# Redesigning a CspA minibinder, one mutation at a time

The target is cold shock protein CspA: MATGTVKWFNPTKGFGFITPDTGGKDAFVHITDVERAGMPPLVEGQRITYEEVSDAKGLKAVSLSGAD

The binder is an 82-residue minibinder, and the starting design is: SRERFLRLLERYLDGDIEGGEFVILYEFPRLARRYREGRPIVSEAMLRIARAYANGDASEAGRIFADMSNDELRRMAALVLQ

Modelled complex:
């Protein structure tokens, strides 16, 4: 479980990036995971809680929810 | 490969959101390796993406890609076909 801040999100293109609170690599977020969480499109500066999935190519954010 | 990249780009242009995810997660690392190796990169847009990714700024690489118009993407694809 990680918490971070939306760096930018492009709702027309359907993706964006989250800056983790821990510093490390920014996490890619796909609009389908935003929709799956029942959330409106993300906005820059939004606080968010997510699970990190790491594959050979990069870091992806899934299982999104609002942060407290 | 060049053929896989073009197929993914065409999916993205057709509104297939997963096409963009595949480009970012799979093709950007390949471009970054090409850039680090000093190999030529055909398109200025692809060079900017490769450089940003190689410098550890995947979000900037993604932003450059997301900001490209469909006309810019089609011109890039045409250069790759050369």
């Amino acid at each position: 479980m990680a918490t971070g801040t939306v760096k930018w999100f492009n709702p027309t293109k359907g993706f964006g990036f989250i800056t983790p609170d821990t510093g490390g690599k920014d996490a890619f977020v796909h609009i389908t995971d935003v929709e799956r969480a029942g959330m409106p499109p993300l906005v820059e500066g939004q606080r968010i809680t997510y699970e990190e999935v790491s594959d050979a190519k990069g870091l992806k954010a899934v299982s999104l929810s609002g942060a407290d | 490969s060049r053929e896989r990249f073009l197929r993914l780009l065409e999916r993205y242009l057709d509104g297939d959101i997963e096409g963009g995810e595949f480009v970012i997660l799979y093709e950007f690392p390949r471009l970054a390796r090409r850039y680090r190796e000093g190999r030529p990169i055909v398109s200025e847009a692809m060079l900017r993406i490769a450089r940003a990714y190689a410098n550890g700024d995947a979000s900037e690489a993604g932003r450059i890609f997301a900001d490209m118009s469909n006309d810019e993407l089609r011109r890039m694809a045409a250069l790759v076909l050369q």

Every structure and binding effect described here comes from computer prediction; nothing has been measured at the bench.

1. The first variant is L25H, on helix 2 of the binder. In the starting design, Leu25 rests against the target's Phe28. Estimate whether L25H improves, impairs, or maintains binding.
Result: It likely maintains predicted binding, so the starting design stays the running best. His25 leaves the target's Phe28 and instead packs against Lys57, with its side chain hydrogen-bonded to that residue's backbone. A plausible reading is that the polar contact makes up for the lost greasy one.

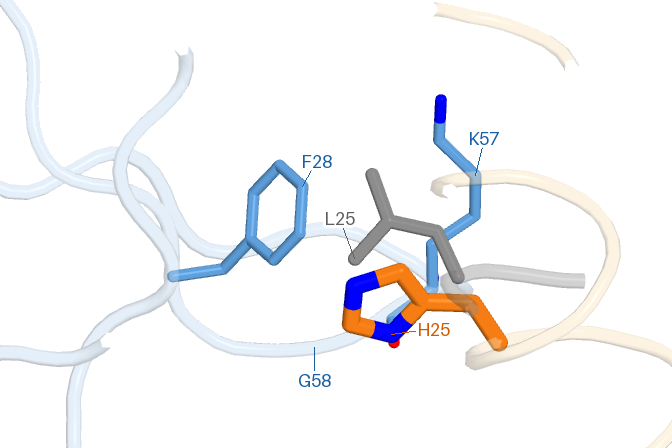
L25H, with the old side chain in gray, the new one in orange, and the target's Phe28, Lys57 and Gly58 in blue. The close-ups each come from a single predicted structure, whose polar contacts are dashed; only those that persist from model to model count as bonds in the text.

2. Next is I17K, in the loop between helices 1 and 2. Ile17 sits against the target's Gly14 and Ile31. Determine whether binding rises after I17K.
Result: Yes, it is predicted to rise, and I17K is carried forward as the new running best. Lys17 keeps its contact with the target's Ile31, swaps Gly14 for His30, and gains a hydrogen bond from its own backbone to His30. That extra bond is a likely contributor, since the packing is mostly exchanged rather than enlarged.

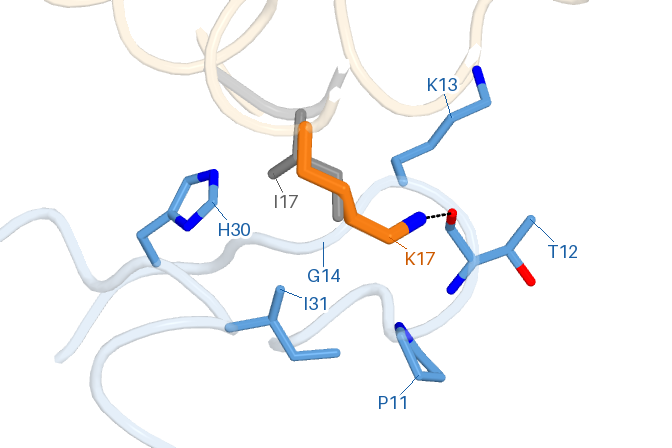
I17K, beside the target's Pro11, Thr12, Lys13, Gly14, His30 and Ile31.

3. This variant returns to helix 2 with L25F. In the running best, Leu25 lies against the target's Phe28. Before I put L25F on the order sheet, tell me: does it hurt binding to the target?
Result: No, it's essentially neutral by prediction, and the running best keeps Leu25. Phe25 holds on to the target's Phe28 and also reaches Lys57 and Gly58. The larger aromatic ring plausibly explains the wider contact, but here that reach brings no predicted gain.

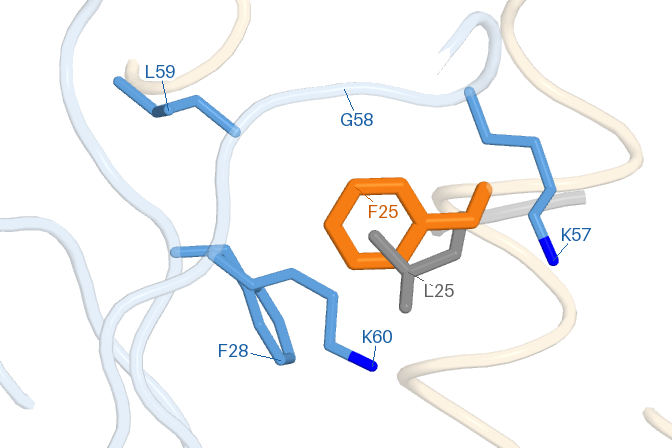
L25F, beside the target's Phe28, Lys57, Gly58, Leu59 and Lys60.

4. P29E falls further along helix 2, where Pro29 packs against the target's Lys57. Glutamate would bring a negative charge close to that lysine. Would P29E be a step backward for this binder?
Result: No, more like standing still: predicted binding is about level, and the running best is unchanged. Glu29 makes no lasting contact with the target. Nearby, the binder's Glu21 loses its salt bridge to Lys60, while the backbone hydrogen bond to His30 passes from Lys17 to Gly19. These small losses and gains may simply offset each other.

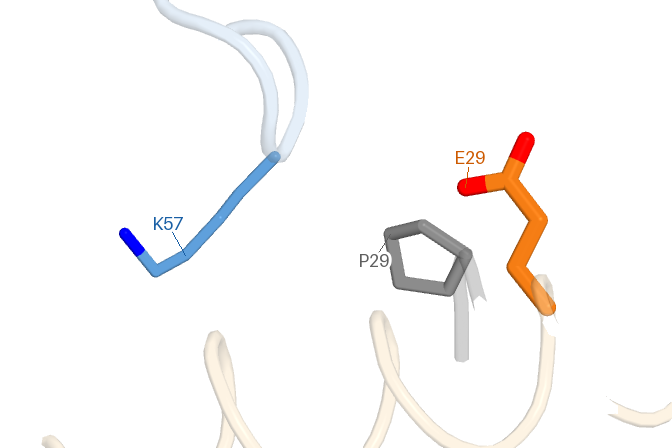
P29E, beside the target's Lys57.

5. G62Y is on helix 4. Gly62 has no side chain to offer and only brushes the target's Trp8, Phe15 and Phe17, an aromatic patch that might seem to invite another ring. Can I order G62Y without worrying about losing binding?
Result: No, binding likely drops, and by a large margin in the predictions. The running best stays put. The model no longer settles on a reliable placement for the complex, so there are no new contacts to interpret. The likely problem is size: a tyrosine needs room that a glycine at this close approach does not leave.

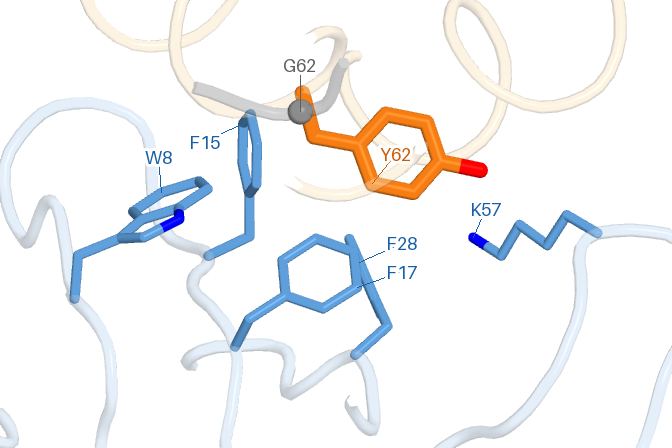
G62Y, beside the target's Trp8, Phe15, Phe17, Phe28 and Lys57.

6. F28L changes a helix 2 residue of the binder (not to be confused with the target's own Phe28). The binder's Phe28 has no lasting contact with the target. After F28L, how well does this binder bind?
Result: Probably better than before, and F28L joins I17K in the running best. Leu28 does not touch the target either. Elsewhere, the Tyr12 side chain gains a hydrogen bond to the backbone of Lys13 but leaves Phe15, Lys17 now packs on Lys13, and the backbone of Ala66 bonds to Asn10. The effect must be indirect; perhaps the smaller side chain lets the binder settle a little differently.

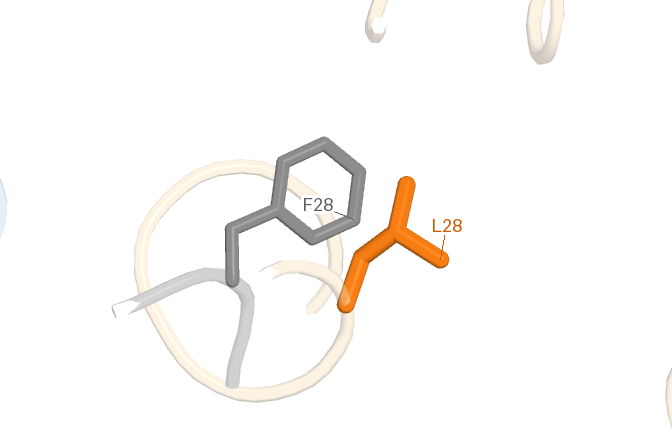
F28L, at a position with no target residue close enough to be drawn.

7. L25F is tried again, now in a binder that carries F28L. Leu25 currently touches the target's Phe28 and Lys57. Estimate whether L25F improves, impairs, or maintains binding.
Result: It likely impairs binding, so Leu25 remains in the running best. Phe25 keeps both neighbours and adds Gly58 and Lys60, which on paper looks like a richer interface. The contacts therefore do not explain the predicted loss.

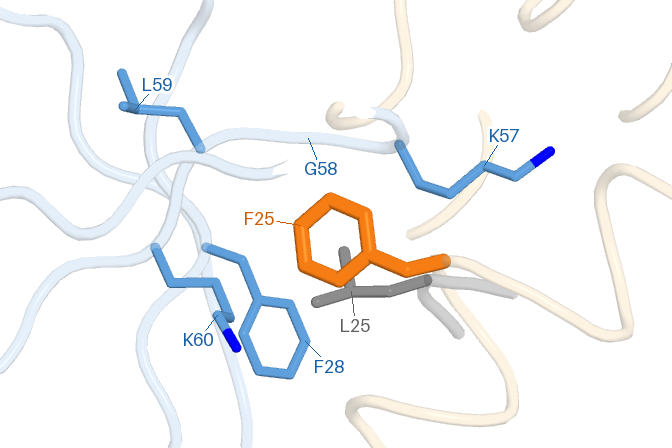
L25F in the binder carrying F28L, beside the target's Phe28, Lys57, Gly58, Leu59 and Lys60.

8. E27M replaces a charged residue on helix 2 with a flexible, greasy one. Glu27 makes no lasting contact with the target. Determine whether binding rises after E27M.
Result: Yes, the prediction is that it rises, and E27M is carried forward in the new running best. Met27 stays clear of the target too. Lys17 picks up packing on Thr12, while Ala66 gives up its backbone hydrogen bond to Asn10. Those changes are too modest to account for the gain, which probably comes from within the binder.

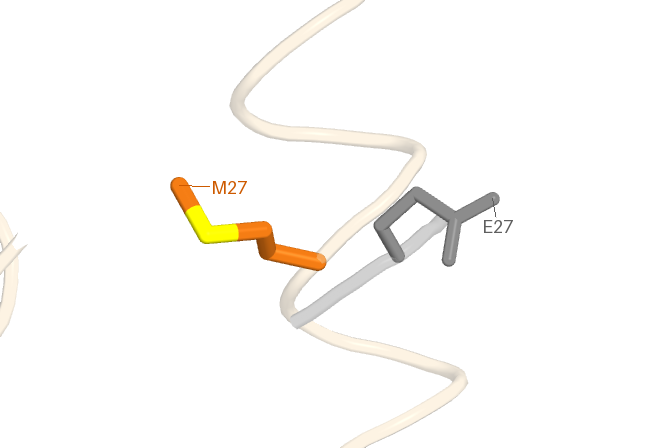
E27M, at a position with no target residue close enough to be drawn.

9. L79A trims a side chain on helix 5, where Leu79 has no lasting contact with the target. Before I put L79A on the order sheet, tell me: does it hurt binding to the target?
Result: No, it's expected to be essentially neutral, and the running best keeps Leu79. Ala79 is equally remote from the target, and no other contact shifts. Distance from the interface is the likely reason.

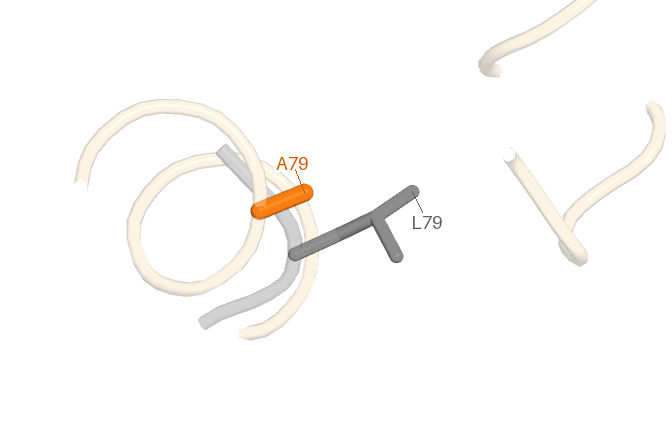
L79A, at a position with no target residue close enough to be drawn.

10. L25F comes up once more, this time in a binder that carries I17K, F28L and E27M. Here Leu25 has only a glancing contact with the target's Lys57. Would L25F be a step backward for this binder?
Result: No, a step forward: predicted binding improves, and L25F enters the running best. Phe25 packs firmly against both Phe28 and Lys57 of the target. Glu21 adds packing and a salt bridge to Lys57 but leaves His30, Ala66 regains its backbone hydrogen bond to Asn10, and Ser59 loses its packing on Lys7. The likely difference is that Leu25 was contributing little here, so an aromatic ring had more to add.

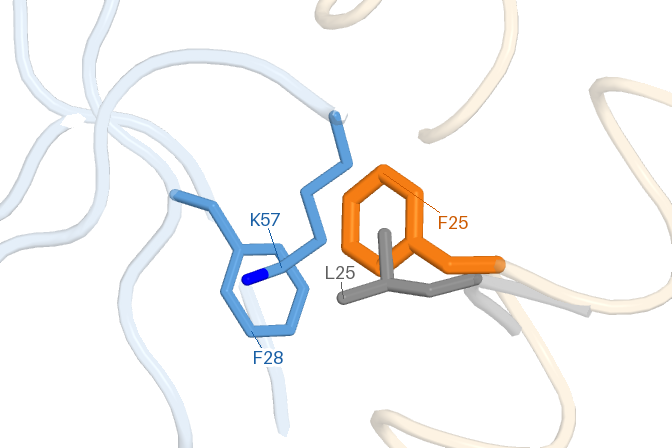
L25F in the binder carrying I17K, F28L and E27M, beside the target's Phe28 and Lys57.

11. A66F is on helix 4. Ala66 nestles among the target's Trp8, Asn10, Lys13 and Phe15, and its backbone hydrogen-bonds to Asn10 and Lys13. Can I order A66F without worrying about losing binding?
Result: No, binding likely drops, and the predicted loss is large. The running best keeps Ala66. With Phe66 the model finds no dependable way to dock the two proteins. The probable cause is bulk, because a big ring has little space where an alanine already sits snugly against four target residues.

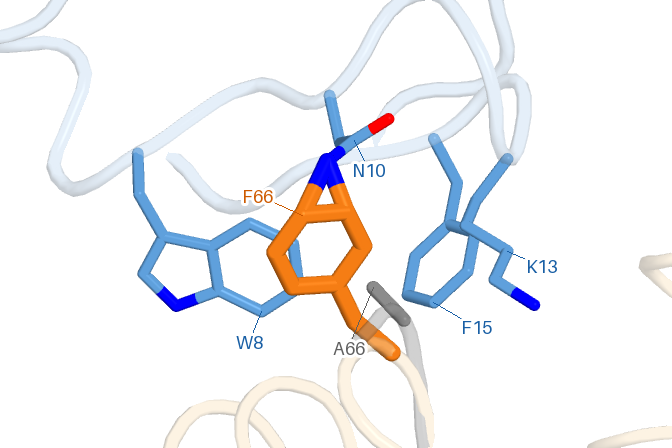
A66F, beside the target's Trp8, Asn10, Lys13 and Phe15.

12. K17L tests the loop position again. Lys17 touches the target's Thr12, Lys13, Gly14 and Ile31, and its backbone hydrogen-bonds to His30. After K17L, how well does this binder bind?
Result: Probably about as well as before, so Lys17 stays in the running best. Leu17 still packs on Lys13 and Ile31 and keeps the backbone bond to His30, though it drops Thr12 and Gly14. The positive charge therefore seems not to be essential; the retained backbone bond may matter more.

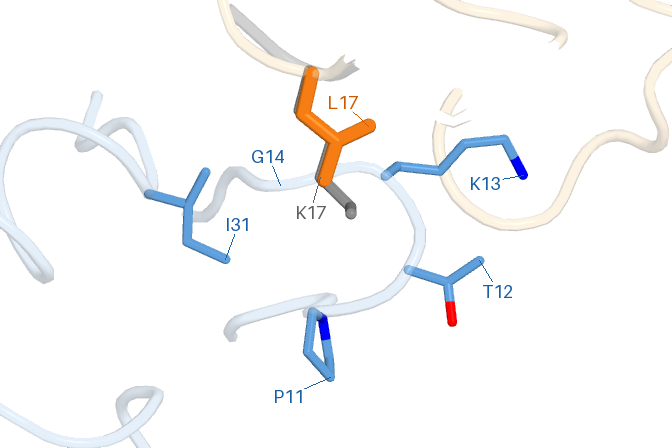
K17L, beside the target's Pro11, Thr12, Lys13, Gly14 and Ile31.

13. E21D shortens an acidic side chain on helix 2. Glu21 packs on the target's Phe28, Lys57 and Lys60, and forms salt bridges with both lysines. Estimate whether E21D improves, impairs, or maintains binding.
Result: It likely impairs binding, and the running best keeps Glu21. Asp21 holds its salt bridge to Lys60 but loses Lys57 altogether, gaining only some packing on His30. The charge is the same, so the shorter reach is the likely culprit.

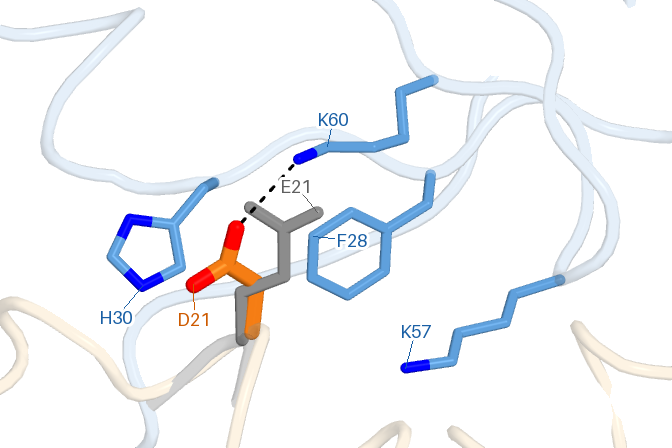
E21D, beside the target's Phe28, His30, Lys57 and Lys60.

14. E18R reverses a charge in the loop before helix 2. Glu18 only grazes the target's His30 and Thr32. Determine whether binding rises after E18R.
Result: No, it is predicted to stay flat, and the running best is unchanged. Arg18 grazes the same two residues just as lightly. A side chain so loosely engaged probably has little influence, whatever its charge.

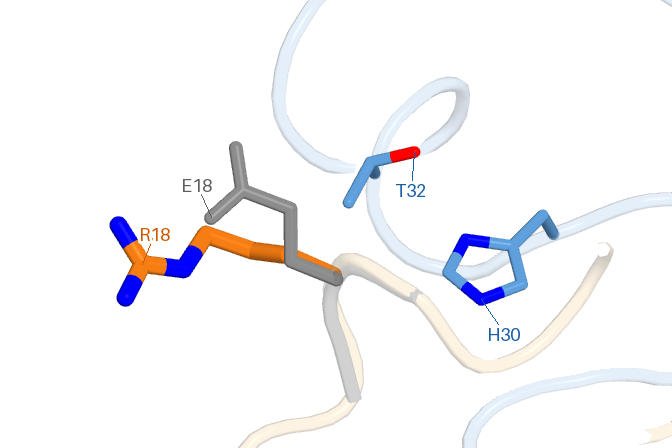
E18R, beside the target's His30 and Thr32.

15. A58I enlarges a small residue on helix 4, where Ala58 packs on the target's Phe17. Before I put A58I on the order sheet, tell me: does it hurt binding to the target?
Result: No, it looks essentially neutral in the predictions, and the running best keeps Ala58. Ile58 still lies against Phe17. Around it, Ser59 gains hydrogen bonds to Lys7 and Asp26 but loses one of its two to Trp8, and the binder's Asp57 moves away from the like-charged Asp26. The polar contacts are largely traded, which may be why the balance holds.

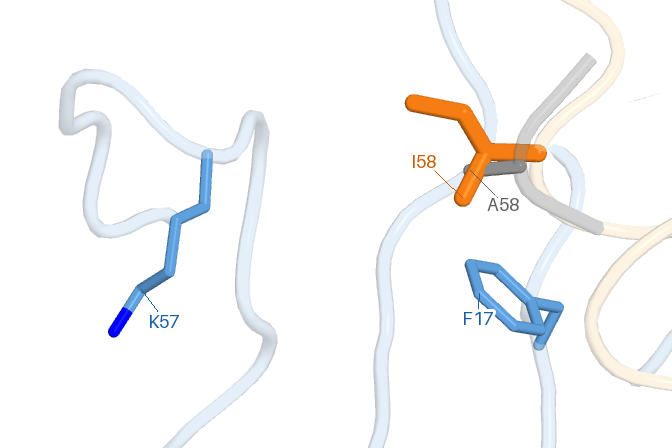
A58I, beside the target's Phe17 and Lys57.

16. S59Y is one residue along helix 4. Ser59 packs on the target's Phe17 and Asp26 and makes two hydrogen bonds to Trp8, one of them from its backbone. Would S59Y be a step backward for this binder?
Result: Yes, binding is predicted to worsen, and severely. The running best keeps Ser59. No trustworthy arrangement of the complex emerges with Tyr59. Tyrosine still carries a hydroxyl, so its bulk is the more likely obstacle.

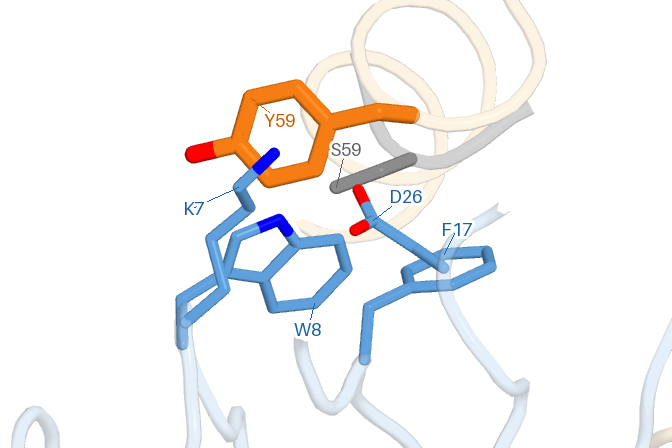
S59Y, beside the target's Lys7, Trp8, Phe17 and Asp26.

17. K17R keeps the positive charge at the loop position but changes the group that carries it. Lys17 contacts the target's Thr12, Lys13, Gly14 and Ile31, with its backbone bonded to His30. Can I order K17R without worrying about losing binding?
Result: Yes, binding should hold steady according to the model, and the running best keeps Lys17. Arg17 retains Gly14, Ile31 and the backbone bond to His30. Its side chain also hydrogen-bonds to the backbone of Pro11, which may compensate for the lost packing on Thr12 and Lys13.

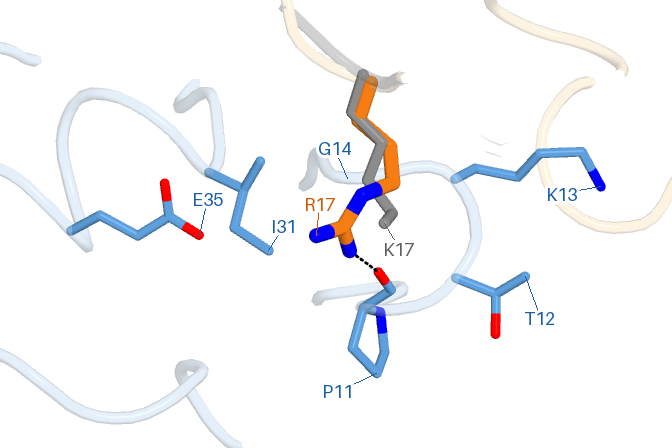
K17R, beside the target's Pro11, Thr12, Lys13, Gly14, Ile31 and Glu35.

The overall best design carries I17K, L25F, E27M and F28L, and is predicted to bind far better than the starting design: SRERFLRLLERYLDGDKEGGEFVIFYMLPRLARRYREGRPIVSEAMLRIARAYANGDASEAGRIFADMSNDELRRMAALVLQ

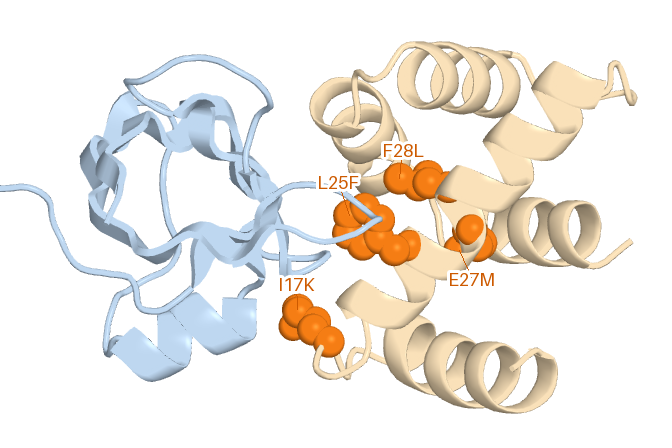
The whole final complex, with the target in pale blue, the binder in pale orange, and the side chains that differ from the start as orange spheres.

## What CspA wants from a binder

The predictions favor a binder that presses small residues of one helix against the target's aromatic patch and sets an acidic and an aromatic side chain beside its lysines.

On helix 4, positions 59, 62 and 66 lie close to the target around Trp8, Phe15 and Phe17. Keep them small: serine, glycine and alanine work in the model, and each large aromatic tried there was predicted to be very costly. Position 58 is more forgiving, accepting isoleucine as readily as alanine.

On helix 2, position 21 wants an acid long enough to reach both Lys57 and Lys60, so glutamate is favored over aspartate. Position 25 can use an aromatic ring against the target's Phe28 and Lys57, but the benefit depends on the rest of the binder: the same L25F was neutral, then harmful, then helpful as the background changed.

In the loop, position 17 favored lysine over isoleucine, while leucine and arginine later matched lysine. All three keep a backbone hydrogen bond to His30, which is a better guide than charge alone.

Positions 27 and 28 improved the predictions without touching the target, so residues behind the interface deserve attention even when contacts cannot say why they help. Positions 18, 29 and 79 tolerated the single change tried at each.

Tyr12, Ile24, Arg63, Phe65 and Met68 also contact the target in the final model, but none was varied, so their importance remains an open question. So does that of Asp57, which sits near the like-charged Asp26.